Side-chain swaps in a nanobody against a plasmid stabilization protein

The target is a plasmid stabilization protein from Candidatus Roizmanbacteria, possibly one domain of it: MNYKLFYHPRSLKFLSKIERKTFLDLVEKIDNLIIIPWKIKQEIKKLPTAKNSYRLRVGKIRVVFEINHQNKIIYILDIDYRGNIY

The starting nanobody, numbered sequentially along the chain: QVQLVESGGGLVQTGDSLRLSCAASGRTSSIRAMGWFRQAPGKERELVAAITSRSGTTYYADFAKGRFTISRDNAKNMLYLRMSSLKPEDTAVYYCAALVIITSGPTREAIWYWGQGTQVTVSS

Predicted starting complex, target first:
């Protein structure tokens, strides 16, 4: 049951700008998304805007992602600070 | 390129304690998380406990909370599961598992490595 993560270019851009410690913490939590069979709990909310769209909370940071179950791909669409998303 | 070998299983009585060990070898520096799974006859394999490599964050299935403790020794590349207050329903083959994540450009992919398992039997 192997899922893979795909980062949208805007998500990669956000990752390139943050401090190393914050980067390592964030990437660890995002990687947990592909450990679905391990049932590692994280703060995830389903979004009403699109089918299989979700938001992960990591401290002040929010990660928007979409799951394609057929192809087993989790697409990391956007990463931003809570205040900027509203 | 990760090998996992479990040990410590056996036959015990209800209420007993038991410690499982898992020796990891090979490219162990690439392991992102390790865990214990179990499978009873006629049932699906289920997570018991997991621990992440970088932060050491632990996760326990509901049936394991308060009775089982996962731990690791990074110097020895060992993963442990201490089980206490064992019950007949804990009877299963217990598997050590390791997750390696491969990065290729914008993608990251999980690869799972499994041990061969160790039998735990809890008599009433």
């Amino acid at each position: 049951m192997n899922y893979k993560l795909f980062y949208h270019p805007r998500s990669l851009k956000f990752l390139s700008k943050i401090e190393r410690k914050t980067f390592l913490d964030l990437v660890e939590k995002i990687d947990n998304l592909i450990i679905i069979p391990w049932k590692i709990k994280q703060e995830i909310k389903k979004l009403p805007t699109a089918k299989n769209s979700y938001r992960l909370r990591v401290g002040k940071i929010r990660v928007v992602f979409e799951i394609n179950h057929q192809n087993k791909i989790i697409y990391i669409l956007d990463i931003d600070y809570r205040g900027n998303i509203y | 390129q990760v090998q996992l070998v479990e040990s410590g299983g056996g036959l015990v009585q209800t209420g007993d304690s038991l410690r499982l060990s898992c020796a990891a070898s090979g490219r162990t520096s690439s392991i992102r998380a390790m865990g214990w799974f179990r499978q009873a006859p006629g049932k699906e394999r289920e997570l018991v406990a997991a621990i992440t490599s970088r932060s050491g964050t632990t996760y326990y299935a509901d049936f394991a909370k308060g009775r089982f403790t996962i731990s690791r020794d990074n110097a020895k590349n060992m993963l442990y599961l201490r089980m206490s207050s064992l019950k007949p329903e804990d009877t299963a083959v217990y598997y050590c598992a390791a997750l390696v994540i491969i990065t290729s450009g914008p993608t990251r992919e999980a690869i799972w490595y499994w041990g061969q398992g160790t039998q735990v039997t809890v008599s009433s």

All structures here are computer models, and every effect on binding is predicted from them rather than measured.

The first trial is Ala110Pro in the nanobody's CDR3. The starting design has no reliable placement on the target, so Ala110 has no contacts to speak of. The swap is predicted to be strongly beneficial, and this variant becomes the parent, the design on which the next swaps are made. Pro110 lies against the target's Asn2, Tyr3, Lys4 and Ile34. Proline restricts the backbone and offers a compact nonpolar ring, so it may both shape the loop and seat it on this patch.

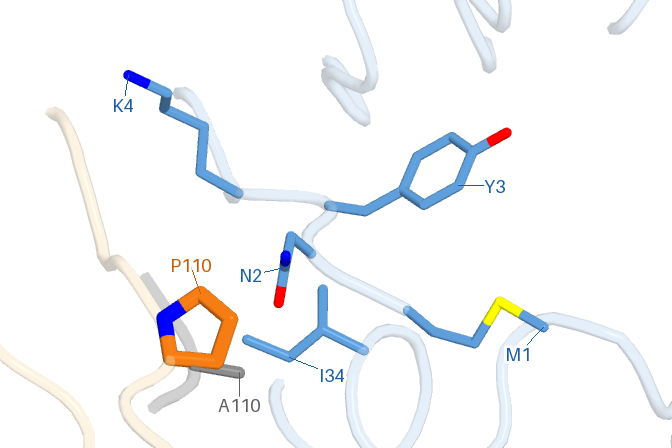
Ala110Pro beside target Asn2, Tyr3, Lys4 and Ile34, with the old side chain in gray, the new one in orange and target residues in blue. Only one of the repeated predictions is pictured each time, with dashes for its possible hydrogen bonds; only those that persist from model to model count as bonds in the text.

Next comes Arg32His in CDR1, where the arginine only grazes the target's Asp31. This is expected to reduce affinity sharply, and Arg32 stays. The model can no longer place the nanobody with any certainty. So light a contact hardly explains the loss, though histidine is shorter and mostly uncharged, and may be a poor partner for an aspartate.

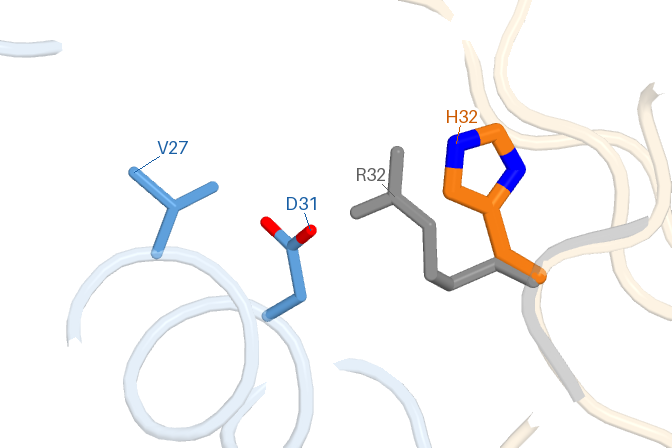
Arg32His overlaid on the parent's pose, near target Val27 and Asp31.

Thr107Val alters a CDR3 residue that brushes Leu5 and Phe6 on a strand of the target. The swap is predicted to boost binding and is carried forward. Val107 now rests against Phe6. The two side chains have nearly the same shape, with a methyl replacing a hydroxyl, so the gain probably comes from giving the aromatic ring a fully nonpolar neighbor.

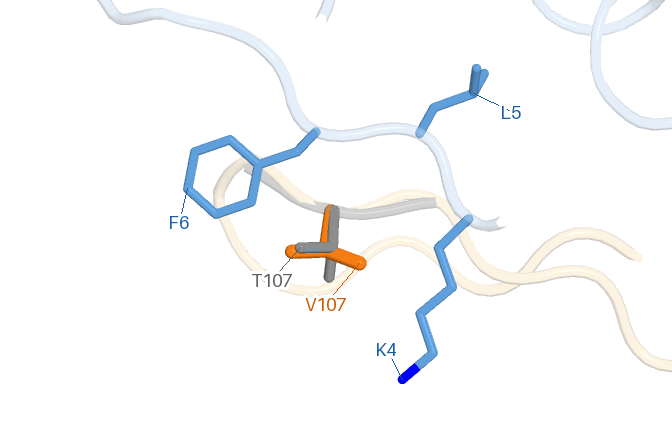
Thr107Val with target Lys4, Leu5 and Phe6.

Pro110Ala removes the ring that sits against the target's Asn2, Tyr3 and Ile34. The reversion is predicted to be severely deleterious, and the parent keeps its proline. The complex again lacks a dependable arrangement. Even with Val107 present, alanine seems too small or too flexible to hold this part of CDR3.

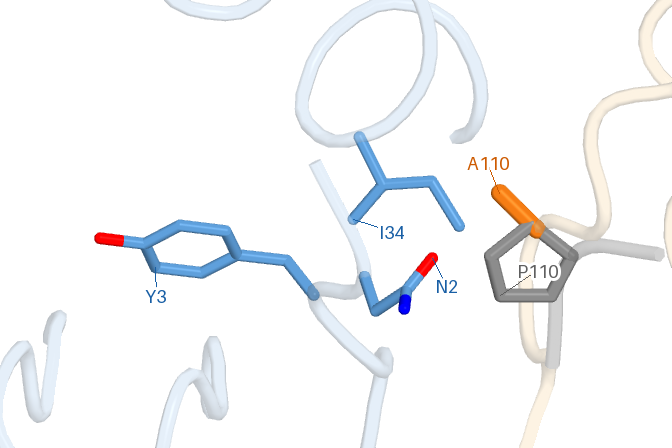
Pro110Ala with target Asn2, Tyr3 and Ile34.

Farther along CDR3, Trp112Tyr replaces a residue in marginal contact with the target's Met1 and Asn2. The predicted effect is neutral, so the parent is unchanged. Tyr112 leans on Asn2 and hydrogen-bonds to the backbone of Ile35. Elsewhere, nanobody Arg54 gains a backbone hydrogen bond with target Glu28, and nanobody Glu109 a salt bridge with target Lys4. These additions bring no net benefit, perhaps because exposed polar groups merely trade water for a protein partner.

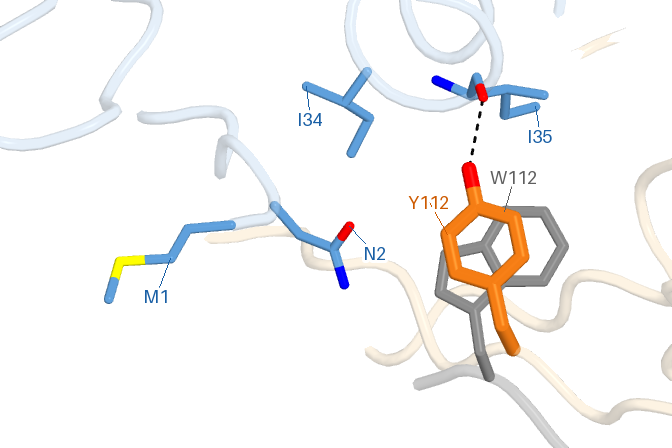
Trp112Tyr among target Met1, Asn2, Ile34 and Ile35.

The following trial is Thr52Ala + Trp112Leu. In CDR2, Thr52 hydrogen-bonds to the target's Glu28, while Trp112 skims Met1 and Asn2. Together the swaps are expected to reduce affinity greatly, and neither is kept. No trustworthy binding geometry remains. Alanine gives up the hydroxyl and some bulk beside Glu28, which is a plausible cost, but the pair does not tell us which swap is responsible.

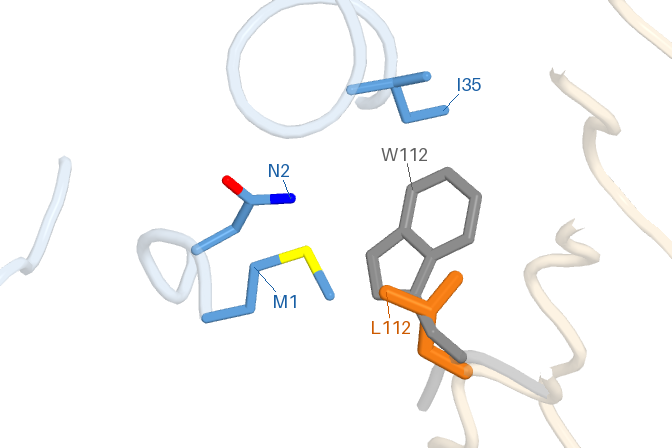
Trp112Leu overlaid on the parent's pose, near target Met1, Asn2 and Ile35.

Arg32Asn + Tyr59Phe changes CDR1 and CDR2 together. In the current parent, Arg32 lies along the target's Glu28 and Asp31, hydrogen-bonding to the backbone of the first and forming a salt bridge with the second. Tyr59 hydrogen-bonds to target Asn32 and contacts Ile36. The pair is predicted to diminish binding drastically and is dropped. The nanobody's placement becomes uncertain. Asparagine lacks arginine's charge and reach, and phenylalanine lacks tyrosine's hydroxyl, so either loss could contribute.

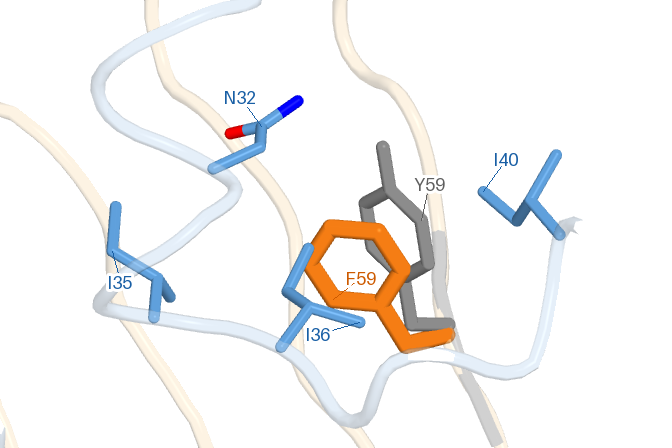
Tyr59Phe overlaid on the parent's pose, with target Asn32, Ile35, Ile36 and Ile40.

Val107Gln puts a longer, polar side chain where valine meets the target's Phe6. A large deleterious effect is predicted, and valine is retained. The model offers no settled complex for this variant. As with the original threonine, a polar group seems to suit Phe6 poorly, and glutamine also gives up valine's compact, branched shape.

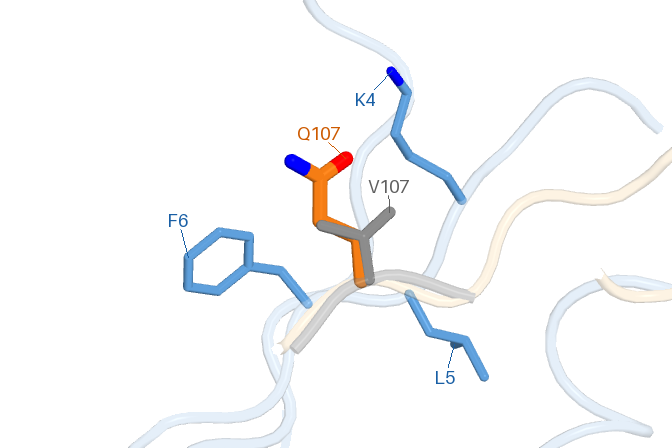
Val107Gln with target Lys4, Leu5 and Phe6.

Trp112Ser strips away the large ring that lightly meets the target's Met1 and Asn2. Affinity is expected to stay about the same, and the parent stands. Ser112 makes no persistent contact with the target, while nanobody Ile101 picks up one with target Ile35. Since both tyrosine and serine are tolerated, position 112 probably contributes little in this parent.

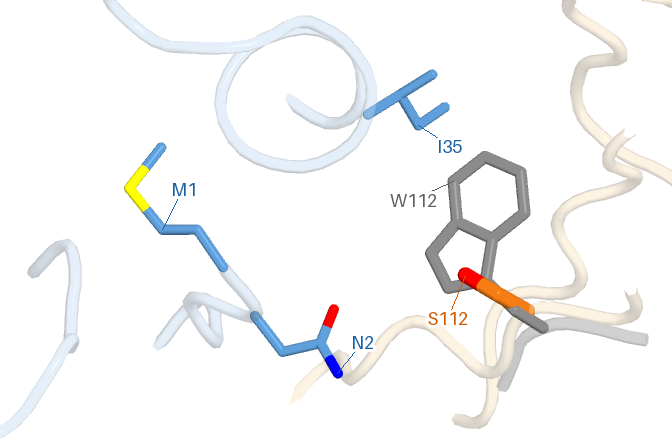
Trp112Ser near target Met1, Asn2 and Ile35.

Val107Pro returns to the residue lying against the target's Phe6. This swap is predicted to diminish binding heavily and is set aside. The model loses any clear docking arrangement. Proline is small and nonpolar too, so those properties alone appear insufficient. It removes a backbone NH and, directly after the nanobody's Pro106, may force a shape that cannot follow the target's strand.

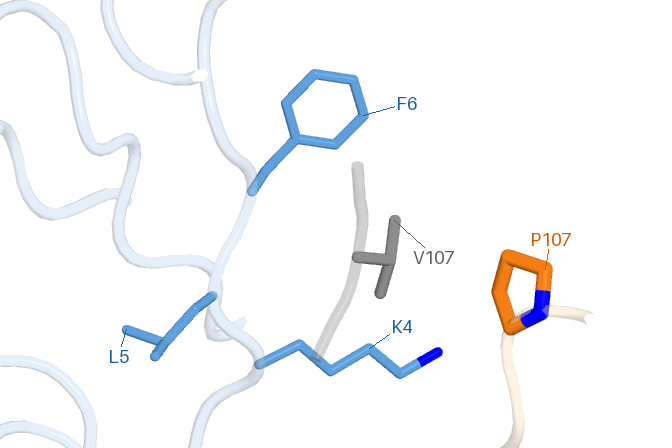
Val107Pro overlaid on the parent's pose, beside target Lys4, Leu5 and Phe6.

Arg32Leu exchanges the nanobody residue that bonds to the backbone of target Glu28 and pairs with Asp31. A steep reduction in affinity is expected, so arginine remains. Once again the complex cannot be modelled reliably. Leucine can mimic some of arginine's aliphatic stem but supplies neither charge nor side-chain hydrogen bonds. Taken with the histidine result, this suggests that the acidic face of the helix needs a long, positively charged partner.

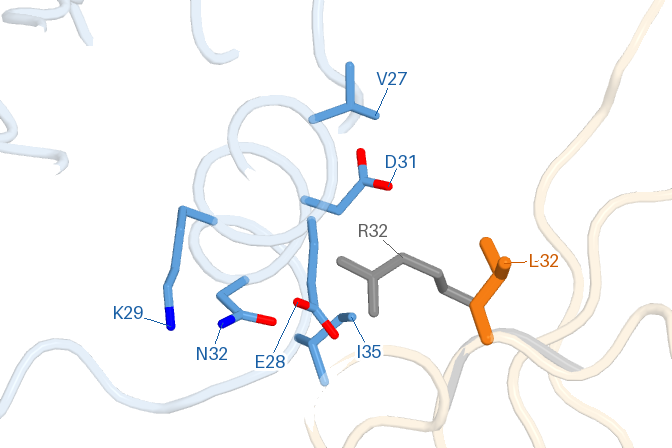
Arg32Leu overlaid on the parent's pose, with target Glu28, Asp31, Asn32 and Ile35.

Tyr59Asn shortens the CDR2 residue that hydrogen-bonds to the target's Asn32 and touches Ile36. The swap is predicted to be neutral and is not adopted. Asn59 instead hydrogen-bonds to the backbone of target Trp38, and the nanobody's Ala33, Phe37 and Leu47 all come into contact with that tryptophan. The new contacts may offset the old ones. Tyrosine is therefore replaceable in the model, which points toward Arg32Asn as the likelier culprit in the earlier pair, though phenylalanine has not been tested alone.

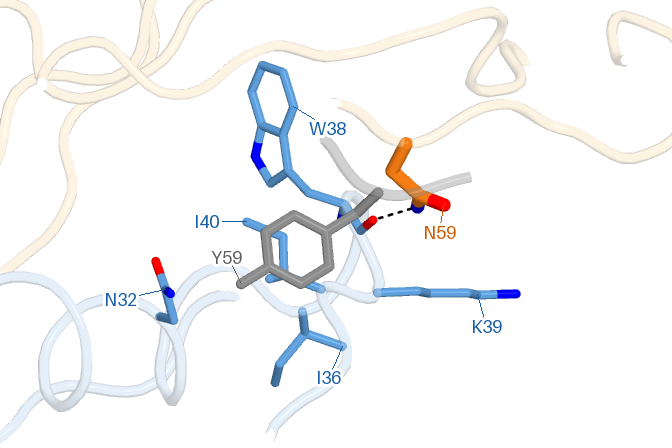
Tyr59Asn with target Asn32, Ile36, Trp38 and Ile40.

Leu99Ala + Pro106Asn makes two changes in CDR3. Leu99 contacts the target's Ile35, while Pro106 sits against Phe6 and shares a main-chain hydrogen bond with Tyr7. The pair is expected to enhance affinity substantially, and this design becomes the parent. Ala99 still reaches Ile35. Asn106 preserves both of proline's interactions and adds a hydrogen bond to the Tyr7 backbone. Nanobody Ile101 also settles against Ile35, and in CDR2, Thr52 rests on target Glu28 while Arg54 gains a backbone hydrogen bond to it. Asparagine may fasten the loop more firmly to the strand, and alanine may leave room around Ile35, but the credit cannot be divided between them.

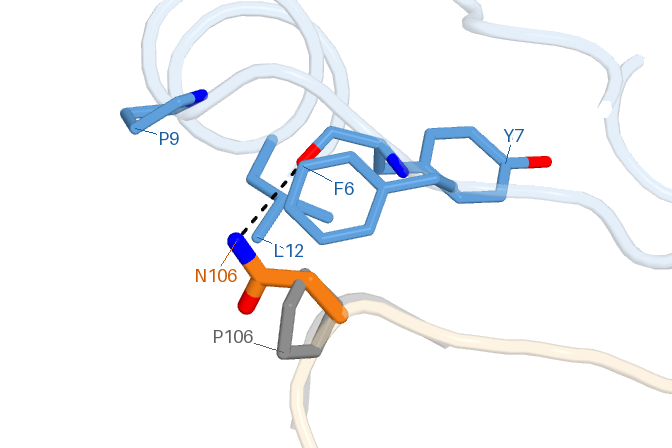
Pro106Asn with target Phe6, Tyr7, Pro9 and Leu12.

Pro110Met is made in this new parent, where the proline contacts the target's Ile34. It is predicted to be markedly deleterious, and Pro110 is preserved. Yet Met110 touches Asn2, Ile34 and Ile35 and makes a backbone hydrogen bond with Asn2, while nanobody Ala33 gains a contact with Ile35. The contacts do not account for the loss. With both alanine and methionine faring poorly, proline's constraint on the backbone probably matters more than how much surface the side chain covers.

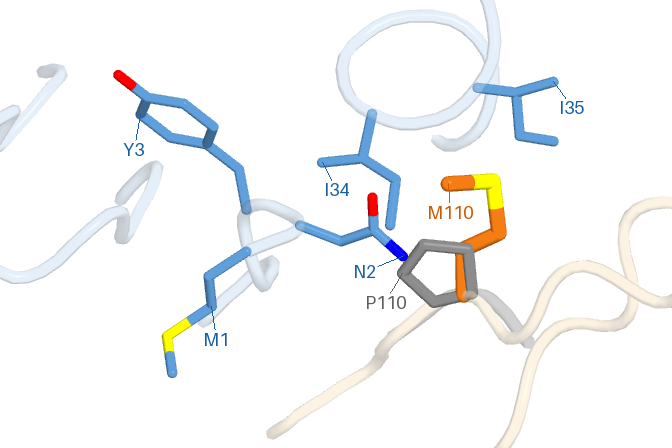
Pro110Met among target Asn2, Tyr3, Ile34 and Ile35.

Thr52Ile + Thr57Ile replaces two CDR2 threonines, the first resting on the target's Glu28 and the second just reaching Lys29. The prediction is neutral, and both threonines stay. Ile52 maintains the Glu28 contact, and Ile57 only skims Glu28 and Lys29. Nanobody Arg54 trades its backbone hydrogen bond to Glu28 for a salt bridge and is no longer close to the like-charged target Lys21, while nanobody Ala99 loses touch with Ile35. Gains and losses seem to cancel, and the hydroxyl at position 52 appears dispensable in this setting.

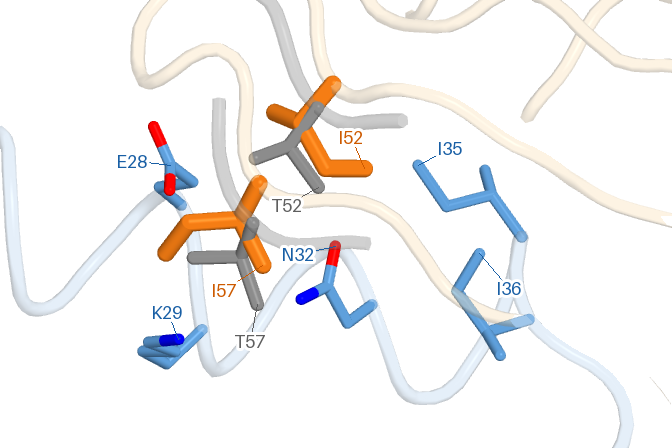
Thr52Ile + Thr57Ile with target Glu28, Lys29, Asn32 and Ile36.

Thr57Tyr places an aromatic ring at the CDR2 position that is in faint contact with the target's Lys29. Binding is predicted to be essentially unchanged, so the parent is retained. Tyr57 reaches target Ile36. Its neighbor Tyr59 gains a contact with target Pro37 but loses Ile40 and the hydrogen bond to Asn32. Nanobody Thr52 no longer rests on Glu28, and nanobody Lys65 ends up near the like-charged target Lys39. The extra bulk seems to redistribute contacts without improving the fit.

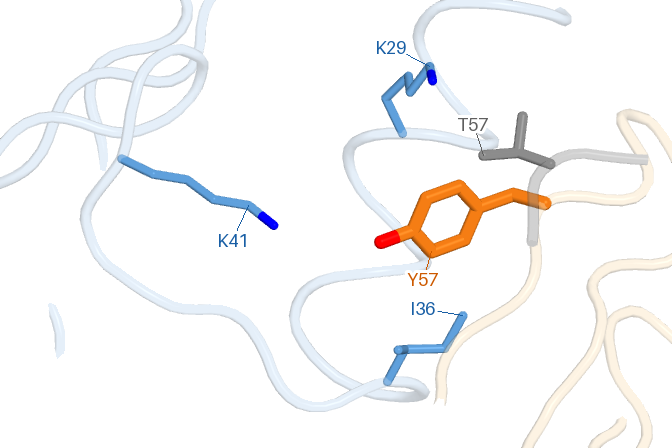
Thr57Tyr with target Lys29, Ile36 and Lys41.

The best design overall carries Leu99Ala + Pro106Asn + Thr107Val + Ala110Pro, all in CDR3. It is expected to bind far better than the starting nanobody, and its interface is modelled with confidence.

Its sequence is: QVQLVESGGGLVQTGDSLRLSCAASGRTSSIRAMGWFRQAPGKERELVAAITSRSGTTYYADFAKGRFTISRDNAKNMLYLRMSSLKPEDTAVYYCAAAVIITSGNVREPIWYWGQGTQVTVSS

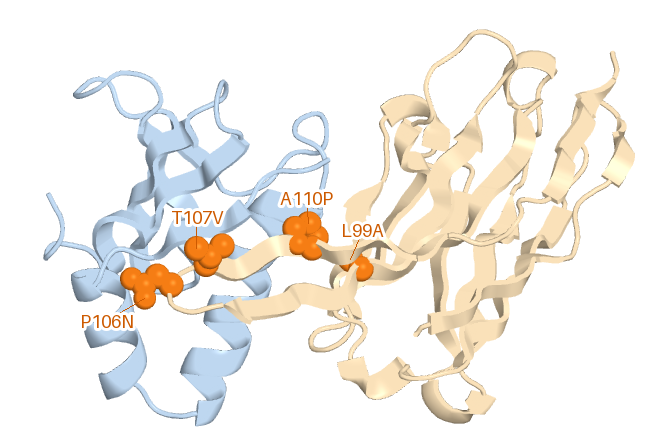
The final complex, with the target in pale blue, the nanobody in pale orange and the side chains that differ from the start as orange spheres.

For this target, the predictions favor a CDR3 that runs along the strand from Lys4 to Tyr7. Nanobody Asn106 and Arg108 make main-chain hydrogen bonds with target Tyr7 and Leu5, respectively, and between them position 107 does best with a compact, branched, nonpolar valine against Phe6. Position 110 favors proline beside target Ile34. Asn106 and a small Ala99 are supported as a pair, with Ala99 and Ile101 meeting target Ile35.

On the target's helix, the predictions favor arginine at nanobody position 32, with the length and charge to engage Asp31 and the Glu28 backbone. The final model also has salt bridges from nanobody Arg108, Arg54 and Glu109 to target Asp31, Asp25 and Lys4, respectively, although those nanobody positions are untested. Positions 57, 59 and 112 tolerate some variety without predicted gain, as does 52 when changed to isoleucine alongside 57. The changes to avoid are a shorter, uncharged residue at 32, a polar residue or proline at 107, and giving up the proline at 110, even for a side chain that touches more of the target.